The target is a HicB family antitoxin of a type II toxin-antitoxin system, from Leptolyngbyaceae.

Target sequence: MTDTNYLPTSIRLAHRGYEASAVVDPTDGYLQGMVEGLEQDLLSFDGDDIAELAANFKTAVDEYLEDCAERGVEAEKPKISAPA

Starting nanobody, numbered sequentially along the chain: QVQLQESGGGLVQAGGSLRLSCAASGSLDSLDAIGWYRQAPGKQRELVAHSYSDGSLTYADSVKGRFTISRDNAKNTVYLQMNSLKPEDTAVYYCNALKRINRYHLHEYWGQGTQVTVSS

Computed backbone of the complex, before any changes:
């Protein structure tokens, strides 16, 4: 059963020090992304097109940082990859 | 902030049984999932069993039919009944919980781990 076939894309998103990439369902173009480099906080988002995906990514990061600040906890920092 | 405390690990002969307990600091109903992972020396941590808030259960293929996950909501405790233990089940067992913070954000919590050693 292969009811979810997602392919990597060249879409790279960045916002407030967090980065993400997306995968695309080749049958309908549905996009799904996850913030990279986090281990305990799992931030995911989706969209029917790139604009919706990017808006949802920005909202996910903004709400995450606001929640951390409200709870008085340090936001998890992404594990940084070596430069290209 | 969810705190998880495991107990019940130990040394047991192959073919024996153990029951692990994980006490959560809050209501189990506030968690999207709670259950168990294990990590044997030199191996990656793997899912053993999860109990989801919708009542569904997930088991690793390697433990199906031998392990049973259950809840006691009054005690905010989840159990892993491990029967027919094999030396391959030797690992540190970790309680694990997932809590949805918002539609974009799940937070993952871990206990400190409890050692299970199955001797042949």
């Amino acid at each position: 059963m292969t009811d979810t076939n997602y392919l990597p894309t060249s879409i790279r998103l960045a916002h407030r020090g967090y980065e993400a990439s997306a995968v695309v369902d080749p049958t309908d173009g549905y996009l799904q992304g996850m913030v990279e480099g986090l281990e305990q906080d799992l931030l995911s988002f989706d969209g029917d097109d790139i604009a919706e995906l990017a808006a949802n990514f920005k909202t996910a990061v903004d709400e995450y940082l606001e929640d951390c600040a409200e709870r008085g906890v340090e936001a998890e920092k992404p594990k940084i990859s070596a430069p290209a | 902030q969810v705190q998880l405390q495991e107990s019940g690990g130990g040394l047991v002969q192959a073919g024996g049984s153990l029951r692990l307990s994980c006490a959560a600091s809050g209501s189990l109903d506030s968690l999207d999932a709670i259950g168990w992972y294990r990590q044997a020396p030199g191996k990656q941590r793997e899912l053993v069993a999860h109990s989801y808030s919708d009542g569904s259960l997930t088991y690793a293929d390697s433990v199906k039919g031998r392990f049973t996950i259950s809840r006691d909501n009054a005690k905010n405790t989840v159990y892993l009944q491990m029967n027919s233990l094999k030396p391959e089940d030797t690992a540190v067992y970790y309680c694990n919980a997932l809590k949805r913070i918002n539609r974009y954000h799940l937070h993952e919590y871990w206990g400190q781990g409890t050692q299970v050693t199955v001797s042949s």

All structures and effects on binding described here are computed predictions, and none has been measured.

The first mutant carries Arg103Lys and His107Glu in the nanobody's CDR3 loop, and is predicted to associate with the target about as readily as the starting design. His107 rests against the target's Gln40 and hydrogen-bonds to its Asp41. Glu107 trades these contacts for a salt bridge with the target's Arg71, but brings negative charge close to Asp41 and Asp67, so gain and cost may cancel. Neither residue at 103 makes lasting contact. The starting design remains the best design so far.

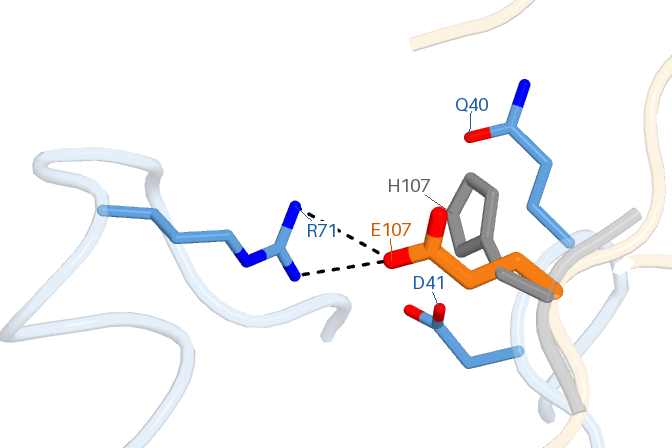
His107Glu near the target's Gln40, Asp41 and Arg71, with the old side chain in gray, the new one in orange and target residues in blue. Dashes in these pictures mark polar contacts in a single prediction; some don't hold up in repeat predictions, and the text doesn't count them.

With His105Tyr and His107Gln, there is reason to expect far weaker binding. His105 hydrogen-bonds to the target's Asp41 and lies against Leu43 and Tyr64, bridging a strand and a helix. The mutant has no reliable placement on the target. Tyrosine may be too long for that niche, although both histidines that bond to Asp41 are lost together.

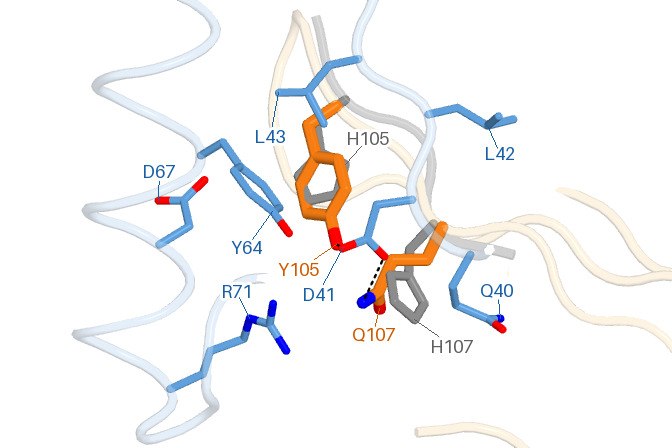
His105Tyr and His107Gln with the target's Asp41, Leu43 and Tyr64.

Predicted binding by the Tyr104Trp, Leu106Gly mutant trails far behind that of the best design so far. The nanobody's Tyr104 and Leu106 form backbone hydrogen bonds with the target's Ser44 and Leu42, respectively, pairing CDR3 with a target strand. No dependable complex emerges after the change. Flexible glycine could loosen this pairing, or the bulky indole could fit poorly.

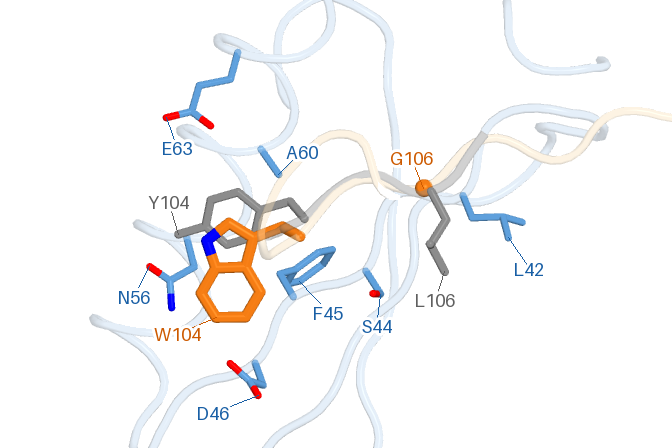
Tyr104Trp and Leu106Gly with the target's Leu42, Ser44, Phe45 and Asn56.

The Tyr104Val, Glu108Asp mutant is expected to associate much less readily, and its position on the target is uncertain. Tyr104 contacts the target's Phe45, Asn56, Thr59 and Ala60, and hydrogen-bonds to Asn56. Glu108 lies against the target's Gln40 and pairs with its backbone. Both replacements are shorter, and aspartate holds its charge nearer the main chain, where it might disturb the pairing.

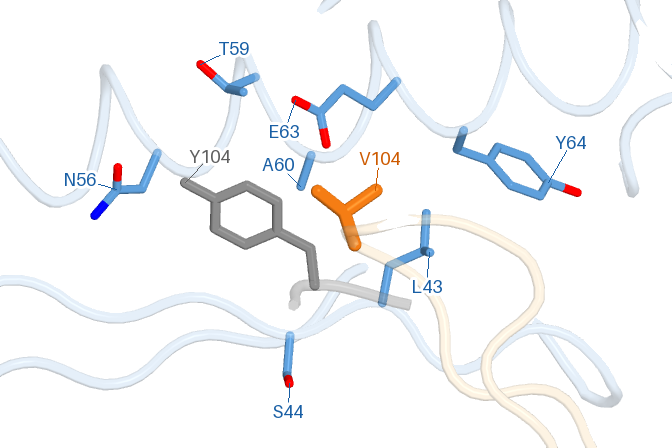
Tyr104Val, overlaid on the earlier design's pose, with the target's Ser44, Asn56, Thr59 and Ala60.

His105Met together with Leu106Arg is expected to make binding far weaker. Methionine cannot reproduce the hydrogen bond from His105 to the target's Asp41, and arginine puts a charge where Leu106 meets the target's hydrophobic Leu42. Either could be responsible, and the mutant does not settle into a trustworthy arrangement that would tell them apart.

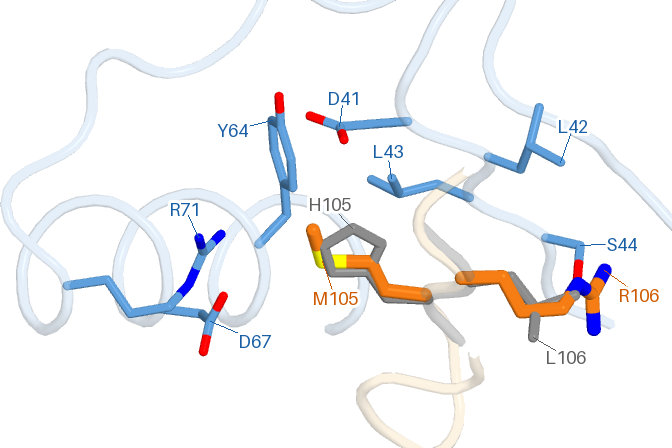
His105Met and Leu106Arg with the target's Asp41, Leu42, Leu43 and Tyr64.

With Ser30Gly in CDR1 and Lys99Leu, Tyr104Thr and Glu108Gln in CDR3, predicted binding surpasses that of the best design so far. Gln108 keeps the interactions with the target's Gln40, adds a hydrogen bond to the backbone of Glu39 and reaches Leu42, against which the nanobody's Leu106 no longer packs. An amide can donate hydrogen bonds where a carboxylate cannot, and removing a negative charge plausibly suits this acidic stretch.

Thr104 gives up the tyrosine's contacts with the target's Phe45, Asn56 and Thr59, but keeps the Ser44 backbone bond and nestles against Ser44 and Ala60. The aromatic ring is therefore dispensable in this setting. Positions 30 and 99 have no stable contact before or after, though indirect effects are possible. All four mutations are carried forward, with no way to divide the credit.

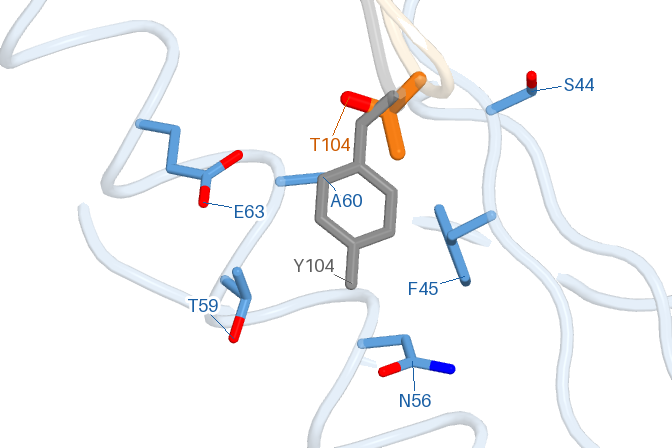
Tyr104Thr with the target's Ser44, Phe45, Asn56, Thr59 and Ala60.

A mutant combining Leu98Trp, Thr104Leu, His105Asn and Gln108Asn is predicted to associate far less readily than the new best design, and has no well-defined binding mode. Asparagine offers less surface than His105 to the target's Leu43 and Tyr64, and at 108 it may fall short of the Glu39 backbone. Leu98 only grazes the target's Leu42, so the effect of tryptophan there is unclear.

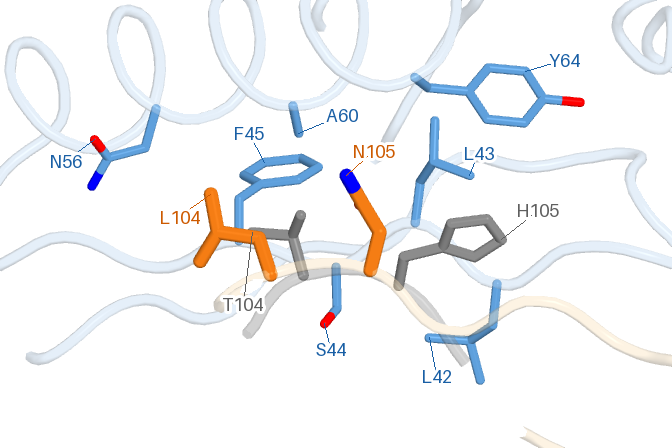
Thr104Leu and His105Asn with the target's Leu43, Ser44, Ala60 and Tyr64.

There is reason to expect that Leu98Arg, Thr104Ser, Leu106Asp and Gln108Arg together weaken binding greatly. The modelled complex is too uncertain to read. Three nanobody side chains near the target's Leu42 become charged, which probably suits that nonpolar residue poorly. Serine also lacks the methyl group that may help Thr104 fit against the target's Ala60.

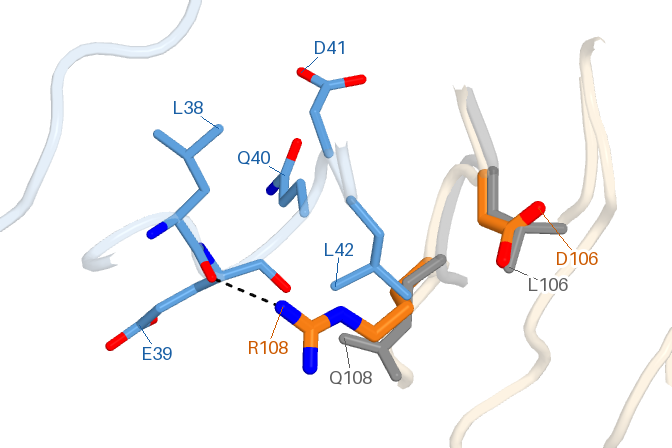
Gln108Arg and Leu106Asp with the target's Glu39, Gln40, Asp41 and Leu42.

Computed binding by the Ile101Arg, His107Val mutant exceeds that of the best design so far. Ile101 has no regular partner, whereas Arg101 reaches the target's helix, forms a salt bridge with Asp67 and lies along Arg71 despite their like charges. Val107 keeps the contact with the target's Gln40 but loses the hydrogen bond to Asp41, which is evidently not essential at this position. The salt bridge is a likely source of the gain, although valine's preference for strands may also help. Both mutations are kept.

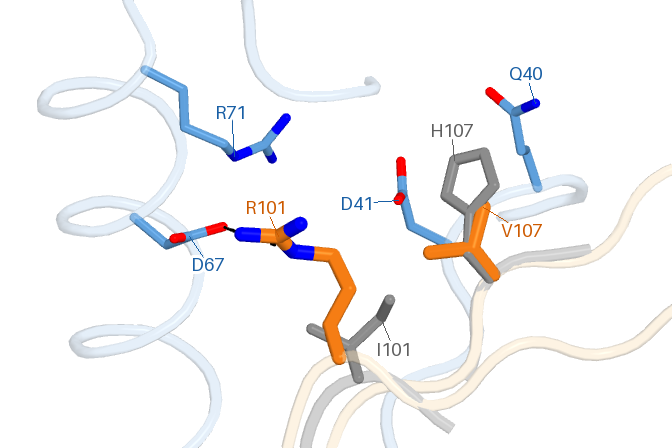
His107Val and Ile101Arg with the target's Gln40, Asp41, Asp67 and Arg71.

The Thr104Asn, Leu106Pro, Val107Trp, Tyr109Arg mutant is modelled as associating much less readily, without a credible docking position. Proline is the clearest suspect, since it lacks the backbone NH used in strand pairing and replaces the residue that pairs with the target's Leu42. Tryptophan may also be too large beside the target's Gln40.

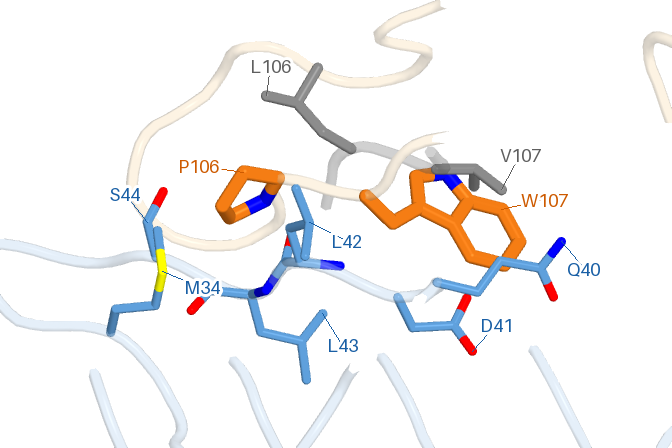
Val107Trp and Leu106Pro, overlaid on the earlier design's pose, with the target's Gln40, Asp41 and Leu42.

Arg103Asn with Tyr109Arg is expected to make binding weaker. Both positions lie at the rim of the interface. Arg103 just brushes the target's Glu63, a contact Asn103 does not keep, and either residue at 109 only skims the target's Gln40. The nanobody's Val107 also loses its hold on Gln40. These small changes explain little, though a positive charge near Glu63 may be useful.

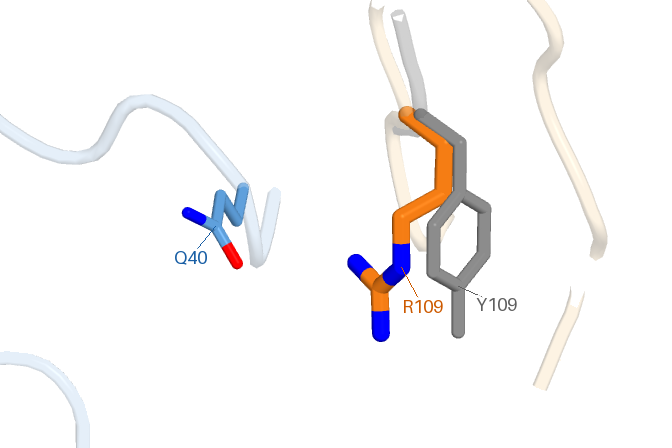
Tyr109Arg beside the target's Gln40.

For Leu98Phe with Arg101Leu, predicted binding falls short of that of the best design so far. Leu101 loses the arginine's contacts with the target's Asp67 and Arg71, and Phe98 loses the faint touch on Leu42. The nanobody's Gln1 gains a hydrogen bond to the target's Gln40 and Leu106 again leans on Leu42, apparently without compensating. This supports a role for the salt bridge.

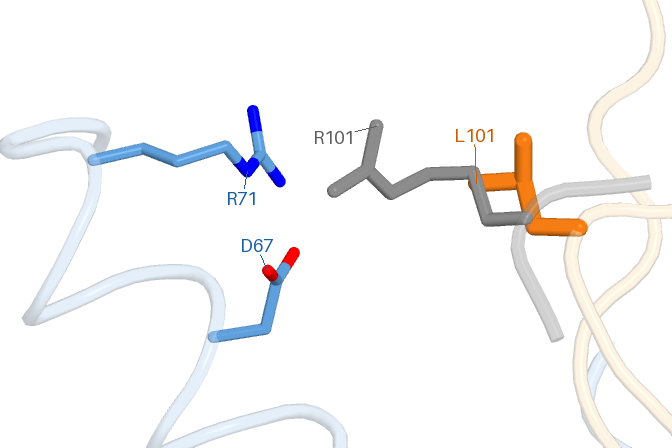
Arg101Leu with the target's Asp67 and Arg71.

The mutant with Leu98Gly, Arg103Glu, Leu106Ser and Gln108Asn is predicted to associate far less readily, and cannot be placed with any certainty. It removes or shortens the nanobody side chains around the target's Leu42, probably leaving that residue poorly covered. Glu103 also brings a negative charge toward the target's Glu63.

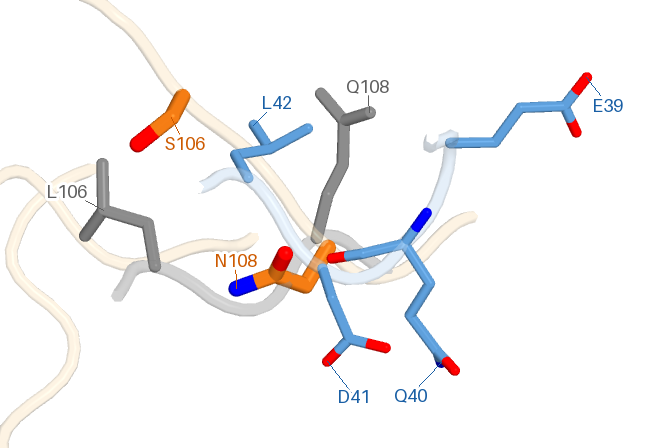
Gln108Asn and Leu106Ser, overlaid on the earlier design's pose, with the target's Glu39, Gln40 and Leu42.

Arg101Ile, Thr104Tyr, Val107His and Gln108Glu restore four starting residues, and there is reason to expect much weaker binding. Tyr104 recovers its broad contacts around the target's Asn56, His107 bonds to Asp41 again, and Leu106 returns to Leu42. However, the Asp67 salt bridge is gone, as are the contacts from 108 to the target's Glu39 and Leu42. Gly30 and Leu99 remain, so they do not sustain the gains by themselves.

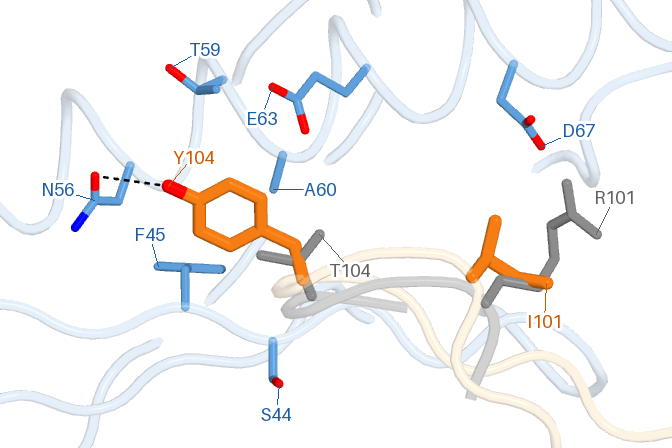
Thr104Tyr and Arg101Ile with the target's Ser44, Phe45, Asn56 and Asp67.

Predicted binding by the Leu106Phe, Tyr109Asp mutant lags far behind that of the best design so far. Phe106 keeps the backbone bond to the target's Leu42 and adds contact with Leu42 and Met1, while Asp109 drifts from Gln40. Elsewhere, Arg101 lets go of the target's Asp67 and Arg71, and Val107 of Gln40. The larger ring may shift the loop, or the acidic target may repel the new aspartate.

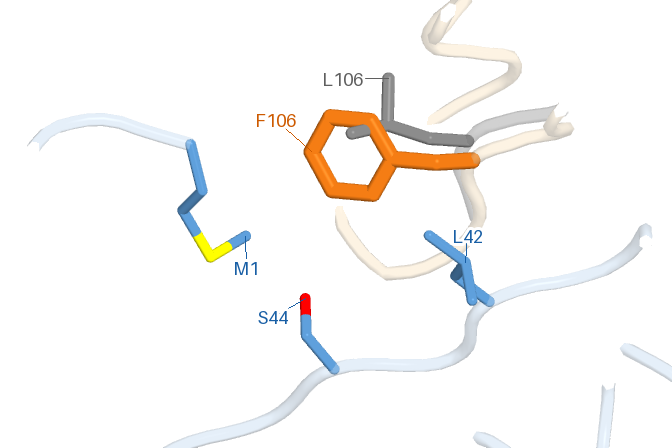
Leu106Phe with the target's Met1, Leu42 and Ser44.

The Thr104Phe, His105Arg, Val107Arg, Gln108Ser mutant is expected to associate much less readily. Phe104 covers the surface that tyrosine did, Arg105 forms salt bridges with the target's Asp41 and Asp67, and Arg107 also pairs with Asp41. Yet Arg101 loses the target's Asp67 and Arg71, and Ser108 reaches neither Glu39 nor Leu42. The arginines may crowd one another and compete for the same acidic partners, so added salt bridges need not mean a better interface.

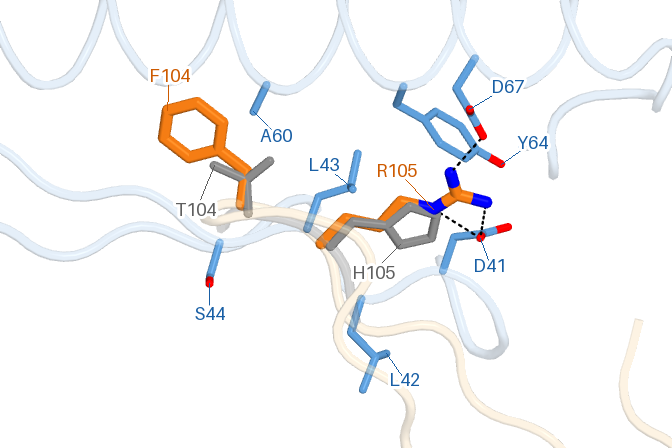
Thr104Phe and His105Arg with the target's Asp41, Ala60, Tyr64 and Asp67.

Leu98Ile, Arg101Asn, Leu106Thr and Tyr109Arg are together predicted to make binding far weaker. Asn101 has no charge to offer the target's Asp67, and Thr106 is smaller and more polar than leucine opposite the target's Leu42. These explanations are tentative, because the mutant's orientation is unresolved.

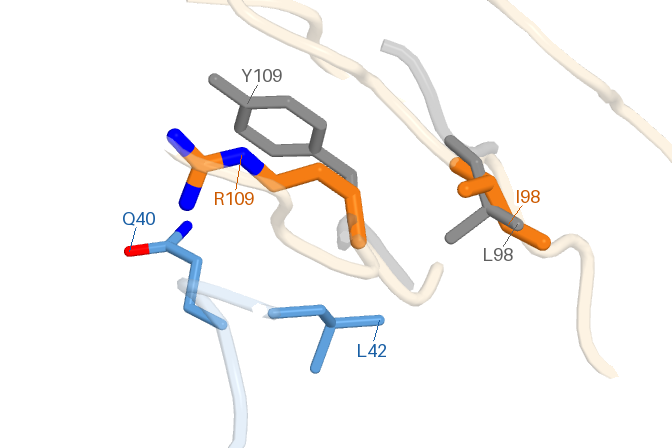
Tyr109Arg and Leu98Ile, overlaid on the earlier design's pose, with the target's Gln40 and Leu42.

With Arg101Ile and Gln108Glu, computed binding trails that of the best design so far by a wide margin. Ile101 makes only glancing contact with the target's Asp67. Glu108 retains just the backbone bond to the target's Gln40, and renewed contact between Leu106 and Leu42 does not make up the difference. Thr104 and Val107 are still present, so Arg101, Gln108 or both matter. The smaller drop for Leu98Phe with Arg101Leu suggests that Gln108 contributes.

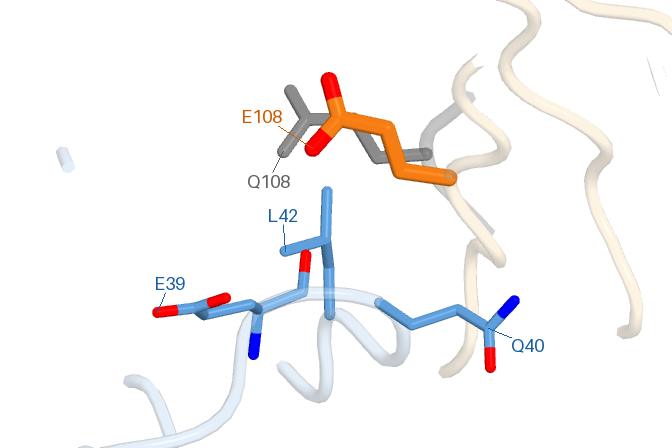
Gln108Glu with the target's Glu39, Gln40 and Leu42.

The best design overall carries Ser30Gly, Lys99Leu, Ile101Arg, Tyr104Thr, His107Val and Glu108Gln. It is predicted to bind far better than the starting nanobody, with a confidently modelled interface.

Final sequence: QVQLQESGGGLVQAGGSLRLSCAASGSLDGLDAIGWYRQAPGKQRELVAHSYSDGSLTYADSVKGRFTISRDNAKNTVYLQMNSLKPEDTAVYYCNALLRRNRTHLVQYWGQGTQVTVSS

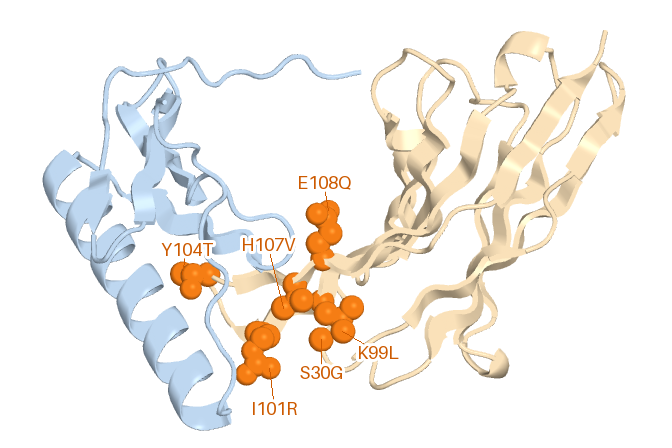
The whole final complex, with the target in pale blue, the nanobody in pale orange and side chains that differ from the start as orange spheres.

For this target, the predictions favor a CDR3 that runs alongside the strand, with backbone hydrogen bonds from nanobody positions 104, 106 and 108 to the target's Ser44, Leu42 and Gln40. They favor a neutral amide at 108 long enough to reach the target's Glu39 backbone, and arginine at 101 to pair with its Asp67. His105 fits among the target's Asp41, Leu43 and Tyr64, and leucine suits 106. Every mutant altering either fares far worse, though always with another mutation present. Compact side chains suffice at 104 and 107, with threonine against the target's Ala60 and valine against its Gln40.

The predictions disfavor proline, glycine and charged residues at 106, acidic or shortened side chains at 108, and clustered arginines around the target's Asp41 and Asp67. Extra aromatic contact at 104 or 106 is not rewarded in mutants that lose the Arg101 salt bridge. Because mutations always come in groups here, these preferences are best supported as a combination.